# Exploring a minibinder interface on flavin reductase

The target was flavin reductase from a Microbacteriaceae bacterium.

Target sequence: MEHITDTTEALKAAFRRHASGVCLITMNDPEGNPVGFTATSVTSLGSDPALASFNVARGASSWPALAVAEYVSIQMLNESSLPLAIRMSQDHTQRFTPKDWFREEKTNLPIFEKINAALICKVIARYEVEKNAVVVVEILEGLFAEELPSLLYHQRGYVVPGDRIS

Starting binder: GDDYYDPFYDDEYDINLLKSLIYWLDNNDDVDEDDLETIFSFLRSFKDKILSDPEGRKDPEAWRLFYEAARKVLDAARAYLRRERRRQ

Predicted structure:
Amino acid sequence: MEHITDTTEALKAAFRRHASGVCLITMNDPEGNPVGFTATSVTSLGSDPALASFNVARGASSWPALAVAEYVSIQMLNESSLPLAIRMSQDHTQRFTPKDWFREEKTNLPIFEKINAALICKVIARYEVEKNAVVVVEILEGLFAEELPSLLYHQRGYVVPGDRIS
Amino acid sequence: GDDYYDPFYDDEYDINLLKSLIYWLDNNDDVDEDDLETIFSFLRSFKDKILSDPEGRKDPEAWRLFYEAARKVLDAARAYLRRERRRQ
């Protein structure tokens, strides 16, 4: 078994071997403009109450909006979402220019069309650590679309699930 | 700036995006107008980033992947236009 003692290299090497689901996080800034980004750090945190968490860099263009947002959405991506996942990881000024999204009626949150599901969430905590933060949210509602194979990130690339084991 | 922070990114992220995009274009034959707009915008941004970096400007693999992706998205755009004509 190989040993890697450089902690940054060890982190990167281990997580290249770890497959992650690809999601979008969306919200509005205080002026009501849409904000969002592609995330691979979304995980469930509990089911009663229904909680989830995700990570964000505090130097990111989304952080000023996220730092004060009351509501966010978490959107599960699928194989048709690759161009969208790319766009939401790139220049923040271009993320909402195409017309492939709508506003959820109760919260006004941006919801994209090419997704498997969207969770409408209330932010309940923000834990700042070094240059980053962990954001904890409570699930208020779920919107579900016709399901396609999930979009994953693994070994420095986007993939979809292979054959089912069972 | 890119506000996406993922410790799994390295300096090859944009190149690997091109590889994933090329594969996606090869395996999706009904690419729509919003995806075409997105892909063209990404390719413009990629070209600009590479041209602004002296090392990137000389990287033949980056240019090869860029031109391969550009050709495939143009093919997808032509296919889209043919589908739209048949619907009218």
């Amino acid at each position: 078994m190989e040993h890697i003692t450089d902690t940054t290299e060890a982190l990167k090497a281990a997580f290249r071997r770890h497959a992650s689901g690809v999601c979008l996080i969306t919200m509005n800034d205080p002026e009501g403009n849409p904000v969002g980004f592609t995330a691979t750090s979304v995980t469930s945190l509990g089911s009663d109450p229904a909680l989830a968490s995700f990570n964000v860099a505090r130097g990111a263009s989304s952080w000023p909006a996220l730092a004060v947002a009351e509501y966010v959405s978490i959107q599960m991506l699928n194989e048709s979402s690759l161009p969208l996942a790319i766009r939401m990881s790139q220049d923040h000024t271009q993320r909402f220019t195409p017309k492939d999204w709508f506003r959820e009626e109760k919260t006004n949150l941006p919801i994209f069309e090419k997704i498997n599901a969207a969770l409408i969430c209330k932010v309940i905590a923000r834990y700042e650590v070094e240059k980053n933060a962990v954001v904890v949210v409570e699930i208020l509602e779920g919107l579900f679309a016709e399901e396609l194979p999930s979009l994953l990130y693994h070994q420095r690339g986007y993939v979809v699930p292979g054959d089912r084991i069972s | 700036g890119d506000d996406y922070y993922d410790p799994f990114y390295d300096d090859e992220y944009d190149i690997n995006l091109l590889k994933s995009l090329i594969y996606w274009l090869d395996n999706n034959d009904d690419v729509d107008e919003d995806d075409l707009e997105t892909i063209f915008s990404f390719l413009r941004s990629f070209k600009d980033k590479i041209l602004s970096d002296p090392e990137g400007r000389k990287d033949p693999e980056a240019w090869r992947l860029f031109y391969e992706a550009a050709r495939k998205v143009l093919d997808a755009a032509r296919a889209y236009l043919r589908r739209e004509r048949r619907r009218q």

Every structure and outcome here was predicted by computation, and none was measured.

## The N-terminal loop and the two helices

The first variant, carrying D2T, Y5N, Y13T and S20F, underperformed the starting design in silico. Binder Y13 had hydrogen-bonded to target S89 and Y158 and rested against Y153, contacts the shorter threonine did not keep. As the pose shifted, binder N5 found target F37, V56, A57 and A60, F20 leaned on target G157 and Y158, and position 2 stayed unengaged. Extra contacts thus did not guarantee progress, and the start remained the working design.

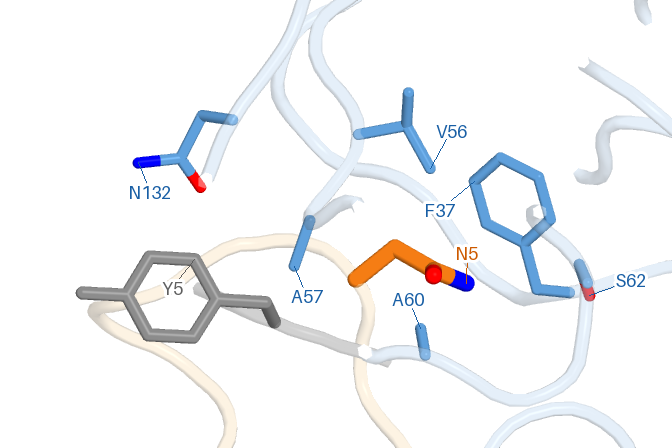
Y5N near target F37, V56, A57 and A60, with the old side chain gray, the new one orange and target residues blue. Dashes in these pictures mark polar contacts in a single prediction; the text follows the consensus of the predictions, so the two can differ.

W24Y with T38P left predicted binding about level, and neither was kept. In the first helix, tyrosine retained the tryptophan's packing on target L82 and P83 and added S80, but lost its hydrogen bond to the E79 backbone. In the second, proline gave up threonine's hydrogen bond to target R87 while packing on P83, I86 and R87. The pose shifted, and nonpolar contact may have offset the missing bonds.

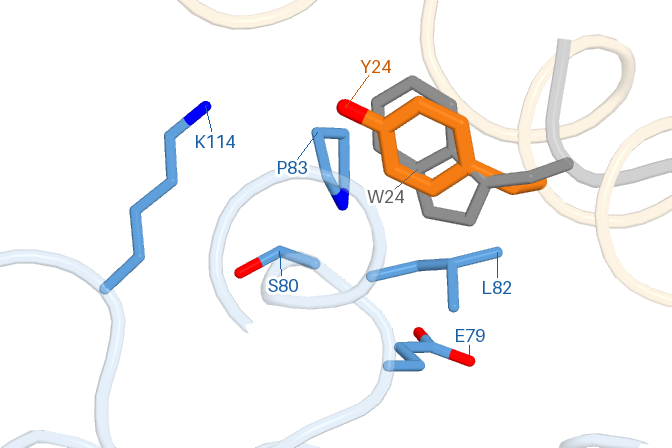
W24Y beside target E79, S80, L82 and P83.

D34N and F42Q, both in the second helix, were predicted to diminish binding. Binder N34 stayed against target D100, adding P98 and a hydrogen bond to the K99 backbone. Q42 met target I86 and Q90 as phenylalanine had, but a polar amide was probably a poorer partner for isoleucine. Binder Y13 also let go of target S89 and Y153.

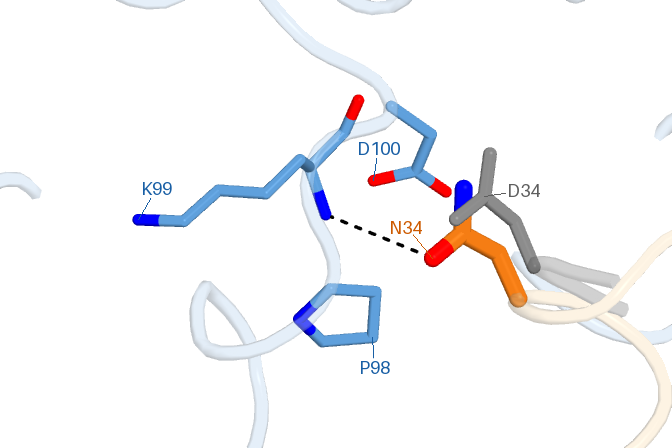
D34N alongside target P98, K99 and D100.

The combination of D3E, Y5H, S20I and D35E underperformed sharply in silico. No reliable binding arrangement emerged. Binder D3 and Y5 had lacked steady contacts, and S20 had only grazed the target, but D35 had packed on target P83 and formed a salt bridge with K114. Glutamate kept that charge on a longer arm, so charge alone could not explain the result.

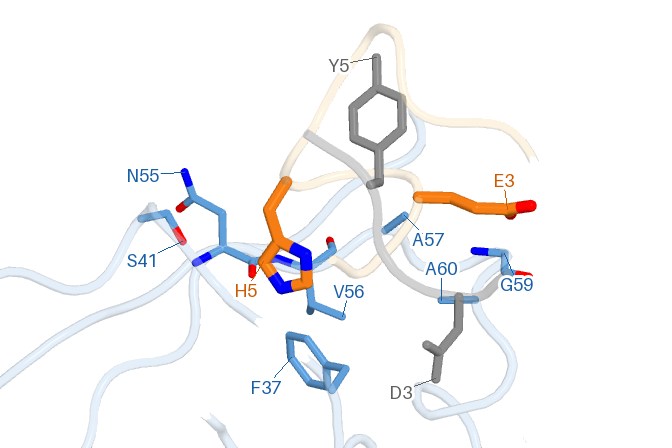
Y5H and D3E, overlaid on the earlier pose, near target F37, V56, A57 and A60.

A steep drop in predicted binding followed P7Q, Y13V, W24I and D35Q, which left the binder's placement uncertain. Binder P7 had made no lasting contact, but the other replacements removed aromatic rings facing target Y153 and P83, along with an acid paired with target K114. Their combined loss may have been too much.

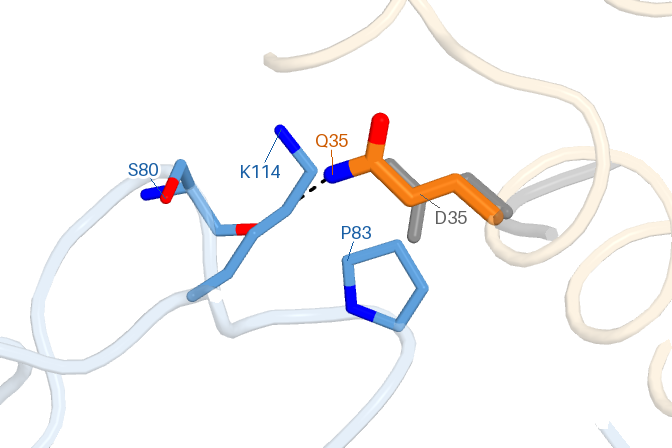
D35Q near target S80, P83 and K114.

## The face of the first helix and its neighbors

N16K, S20M, L21I and E37R together were predicted to diminish binding greatly. The model found no convincing complex. Binder N16 had rested on target R156 and hydrogen-bonded to its backbone, so lysine there might have been repelled by the arginine. The other positions had made only glancing contact.

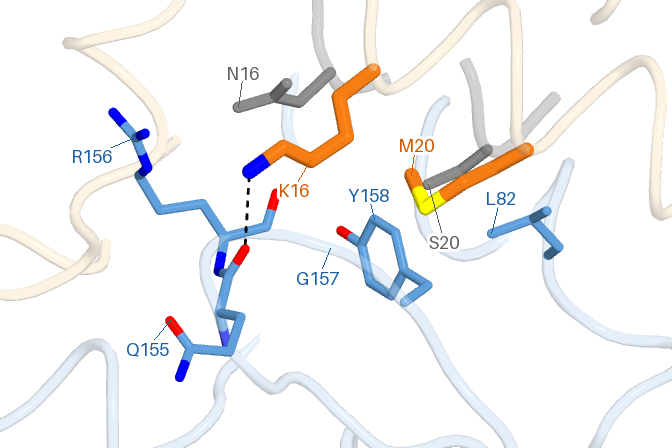
S20M and N16K near target L82, R156 and Y158.

The variant with G1E, L17M, L21A and I39D also underperformed badly in silico, without a dependable pose. Binder G1 had been free of the target, whereas L17 had packed on target I86 and Y158, L21 had brushed L82 and I86, and I39 had rested on P83. Shrinking one side chain and charging another plausibly spoiled this hydrophobic patch, since burying an unpaired acid is costly.

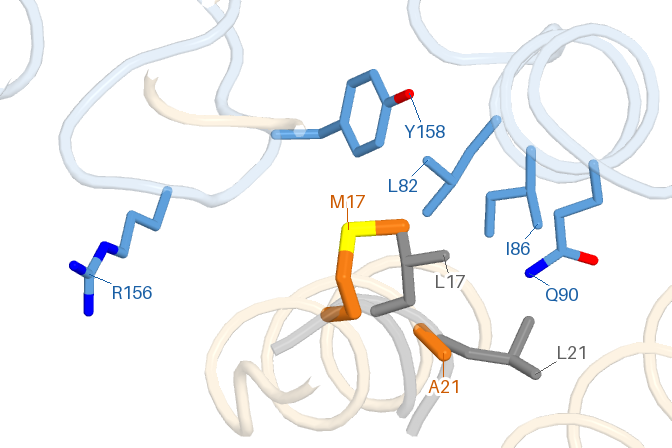
L17M and L21A facing target L82, I86 and Y158.

Predicted binding fell heavily with D10A, W24F, D32F and D35L, and the binder's position became unclear. Binder D10 had formed salt bridges with target R16 and R156, while D32 and D35 had paired with target K114. Nonpolar replacements could not supply that attraction, a likely cost, and F24 lacked tryptophan's hydrogen-bond donor.

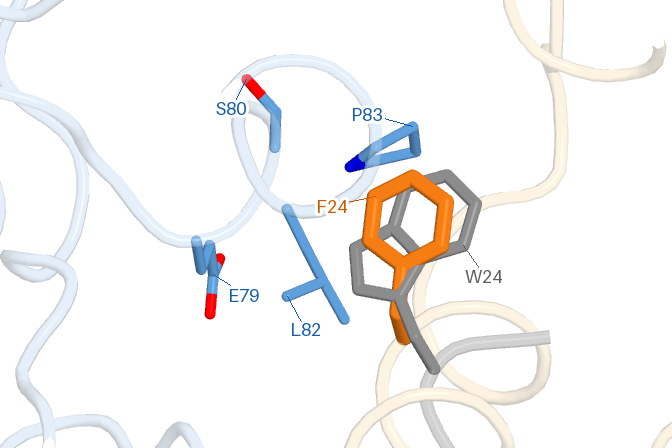
W24F beside target E79, L82 and P83.

## Around target K114, R87 and P83

D3Y paired with D35N underperformed by a wide margin in silico. The loop tyrosine merely skimmed target R95. Binder N35 still lay against target P83 and K114, but its neutral amide could not form the salt bridge, which may have mattered. Binder E12 also lost its bridge to target R156, and Y13 left target S89 and Y153.

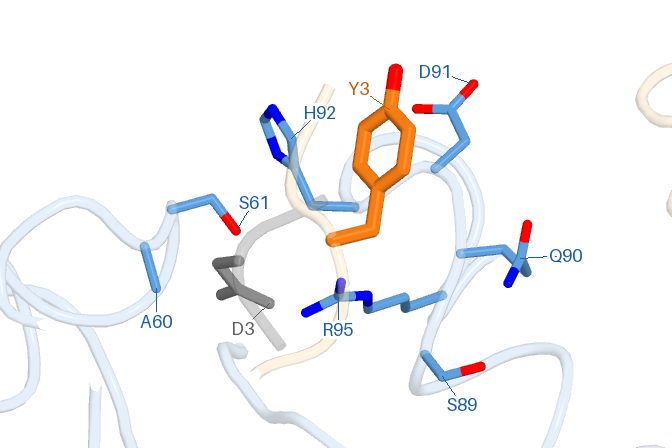
D3Y near target S61, H92 and R95.

D6Y, F8V, E37S and T38Y were predicted to diminish binding severely. In the loop, the previously unengaged position 6 reached target A57 and N132, and V8 packed on target Y153. Binder S37 lost a faint contact with target T97 and P98. Binder Y38 packed on target I86 and R87 but gave up threonine's contact with P83 and hydrogen bond to R87, perhaps because the ring was too bulky.

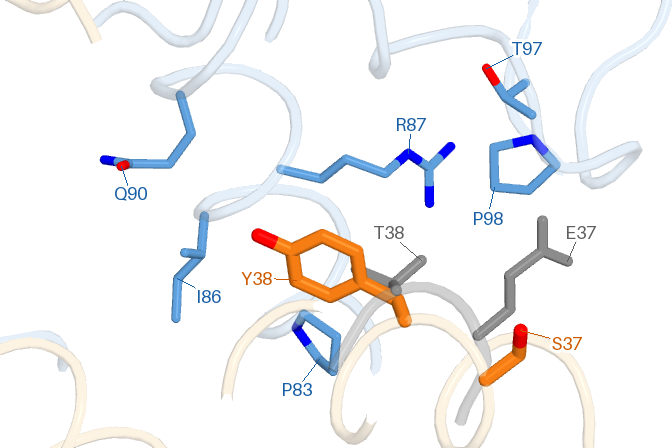
T38Y and E37S near target P83, I86, R87 and P98.

With D3S and L21K, the design underperformed drastically in silico and had no trustworthy pose. Binder D3 had held no steady contact, while L21 had sat at the edge of target L82 and I86. A charged lysine beside those hydrophobic residues seemed the likelier cause.

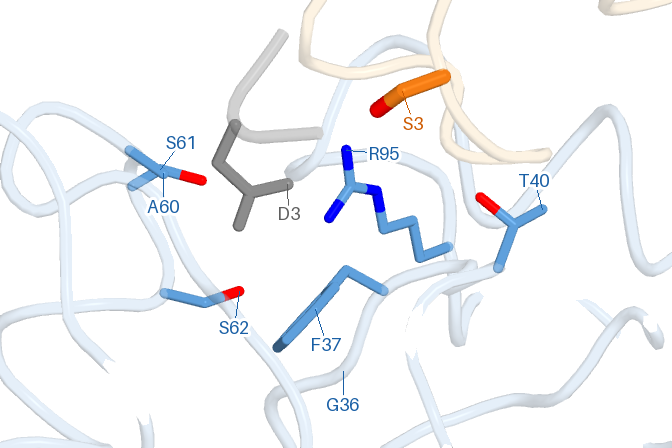
D3S, superimposed on the earlier pose, near target F37, S61 and R95.

G1A and W24R brought another large predicted loss of binding, with the complex left unresolved. The binder's first residue had been uninvolved, so suspicion fell on position 24. Arginine could donate hydrogen bonds, but was presumably a poor substitute for a broad ring over target L82 and P83.

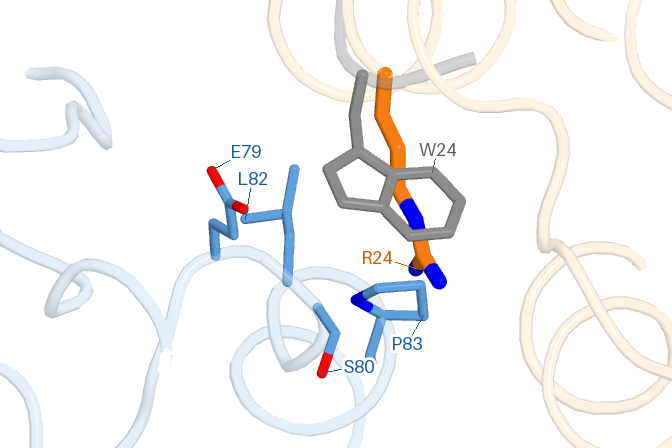
W24R, placed on the earlier pose, beside target E79, L82 and P83.

## The loop and the second helix

The F8W and D35N variant underperformed in silico. Binder F8 had just grazed target T40, whereas tryptophan packed on target F15 in a shifted pose. N35 again stayed beside target P83 and K114 without a salt bridge, and the same E12 and Y13 contacts vanished from the binder loop. This repetition suggested that aspartate was useful at 35, although D35N was never tested alone.

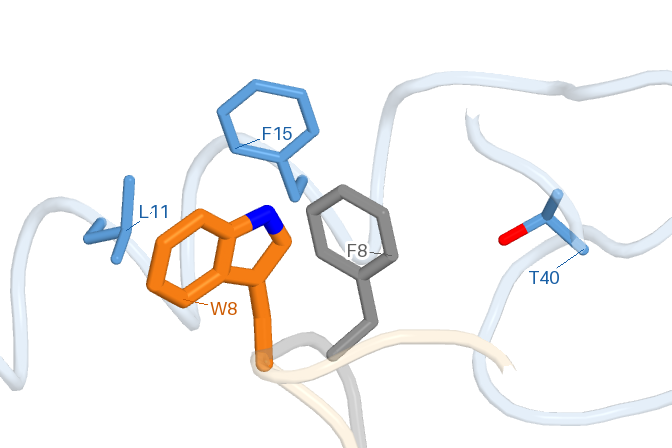
F8W near target L11, F15 and T40.

Y5N, Y9D, I39E and F42L were predicted to diminish binding substantially, yielding no credible arrangement. The binder's two tyrosines had contributed little direct contact, but I39 had packed on target P83, and F42 on I86 and Q90. As with I39D, an acid facing proline was a plausible liability, here compounded by losing an aromatic ring.

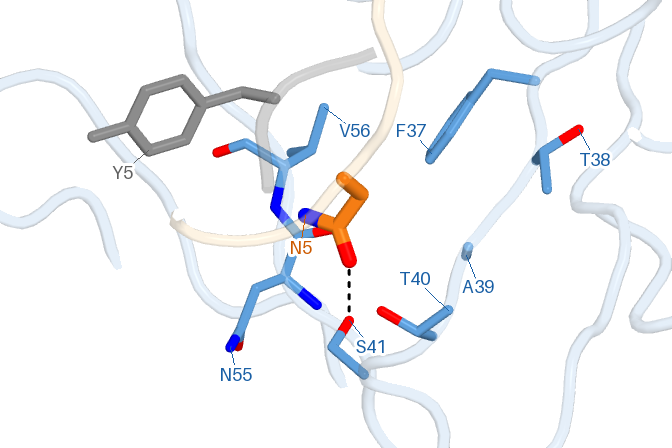
Y5N near target F37, T40 and V56.

Y9G with S41N outperformed the working design in silico. Glycine dropped the tyrosine's light touch on target K12, and binder N41 just reached target Q94, where serine had made no steady contact. Binder S20 settled against target L82, yet E12 lost target R156 and Y13 lost S89 and Y153, so those contacts were evidently dispensable here. The contacts did not readily explain the gain. Both replacements entered the working design.

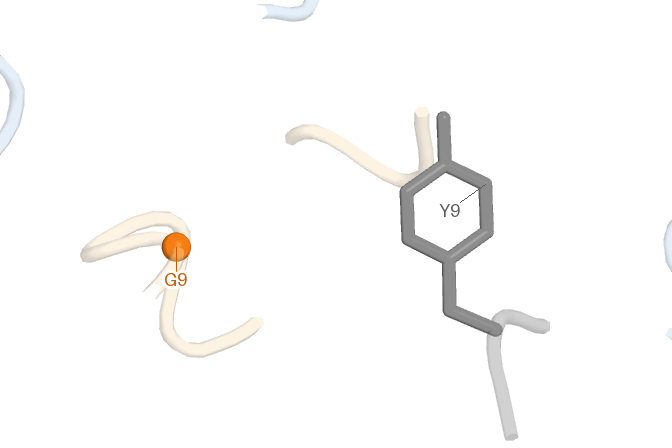
Y9G, with the old binder laid onto the new pose and no target residue close enough to draw.

On that background, D3N, Y5P, G9N and D34S were predicted to boost binding. Binder Y5 had barely reached target A57, but P5 packed on target Y153 and made a backbone hydrogen bond to T40. The previously free position 9 now hydrogen-bonded to target R156. N3 gave up packing on target F37, and S34 kept target D100 while releasing P98 and K99.

In the shifted pose, binder D2 gained hydrogen bonds to target S61 and a salt bridge to R95. Proline's rigidity may have helped seat the loop, though no single replacement could take the credit. This variant became the working design.

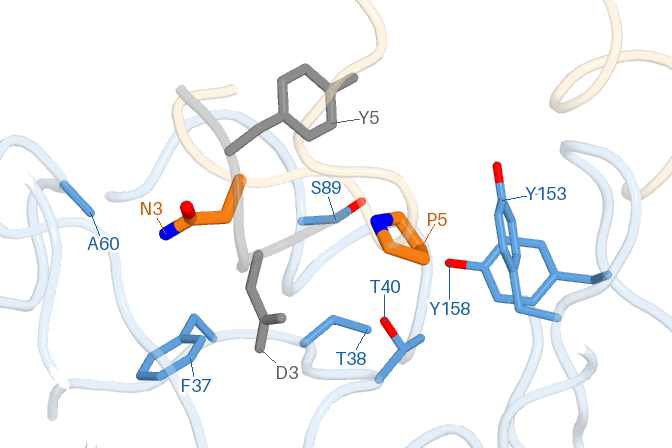
Y5P and D3N near target F37, T40 and Y153, with the old binder laid onto the new pose.

Adding D6G and T38A made the design underperform markedly in silico. Binder D6 had by now acquired a salt bridge to target R16 and packing on Y153, and glycine lost both. Binder A38 still touched target P83 and R87 but could not donate or accept a side-chain hydrogen bond. The pose moved, and binder N9 and N16 lost their bonds to target R156. Because T38P had shed the R87 bond without overall harm, the loop replacement was the stronger suspect.

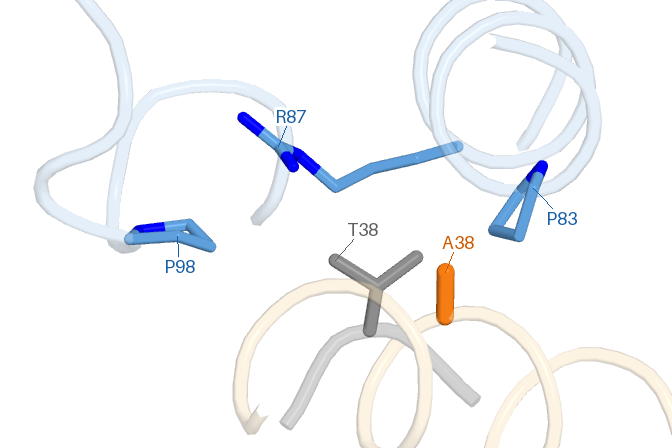
T38A beside target P83, R87 and P98.

D2T, P5L, S20L and W24R were predicted to diminish binding steeply, and no clear pose survived. They replaced binder residues engaging target S61 and R95 (D2), T40 and Y153 (P5), L82 (S20), and E79, L82 and P83 (W24). Disturbing both loop and helix probably removed too much support, and the working design stood.

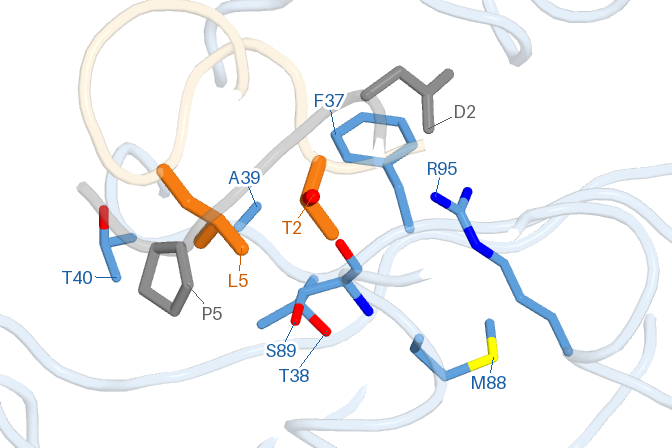
D2T and P5L, overlaid on the earlier pose, near target F37, T40 and R95.

## The whole interface

The best design carried D3N, Y5P, Y9N, D34S and S41N. It far outperformed the start in silico, with a confidently predicted interface.

Final binder: GDNYPDPFNDDEYDINLLKSLIYWLDNNDDVDESDLETIFNFLRSFKDKILSDPEGRKDPEAWRLFYEAARKVLDAARAYLRRERRRQ

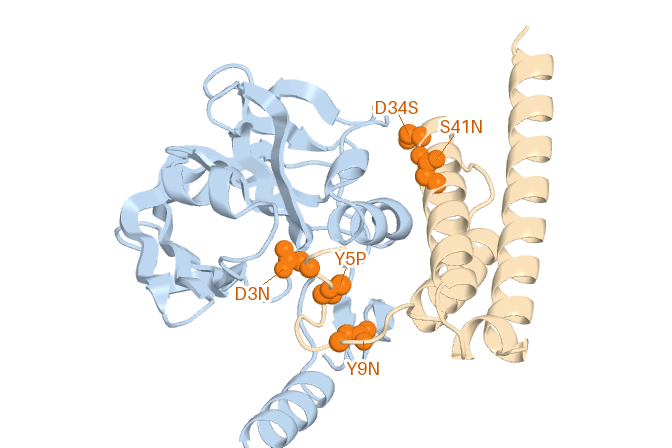
The final complex, with the target pale blue, the binder pale orange and side chains differing from the start as orange spheres.

The predictions favored a hydrophobic core against target L82, P83 and I86, supplied by binder L17, L21, I39 and F42, with an aromatic ring at 24. Tryptophan served there, and tyrosine appeared tolerable. Small side chains seemed to suit binder positions 20 and 38, with serine on target L82 and threonine bonding to target R87.

Around that core, the predictions favored acids facing the target's positive charges: binder D2 with R95, D6 with R16, D10 with K12, D11 with R156, and D32 and D35 with K114. Binder P5 rested on target Y153, while the amides of N9 and N16 suited hydrogen bonding around target R156.

Since replacements always came in groups, the cautions remained inferences. The predictions argued against charges at binder positions 21, 24 and 39, lysine at 16, larger side chains at 20, and replacing the aspartate at 35 or the loop acids once they had found partners.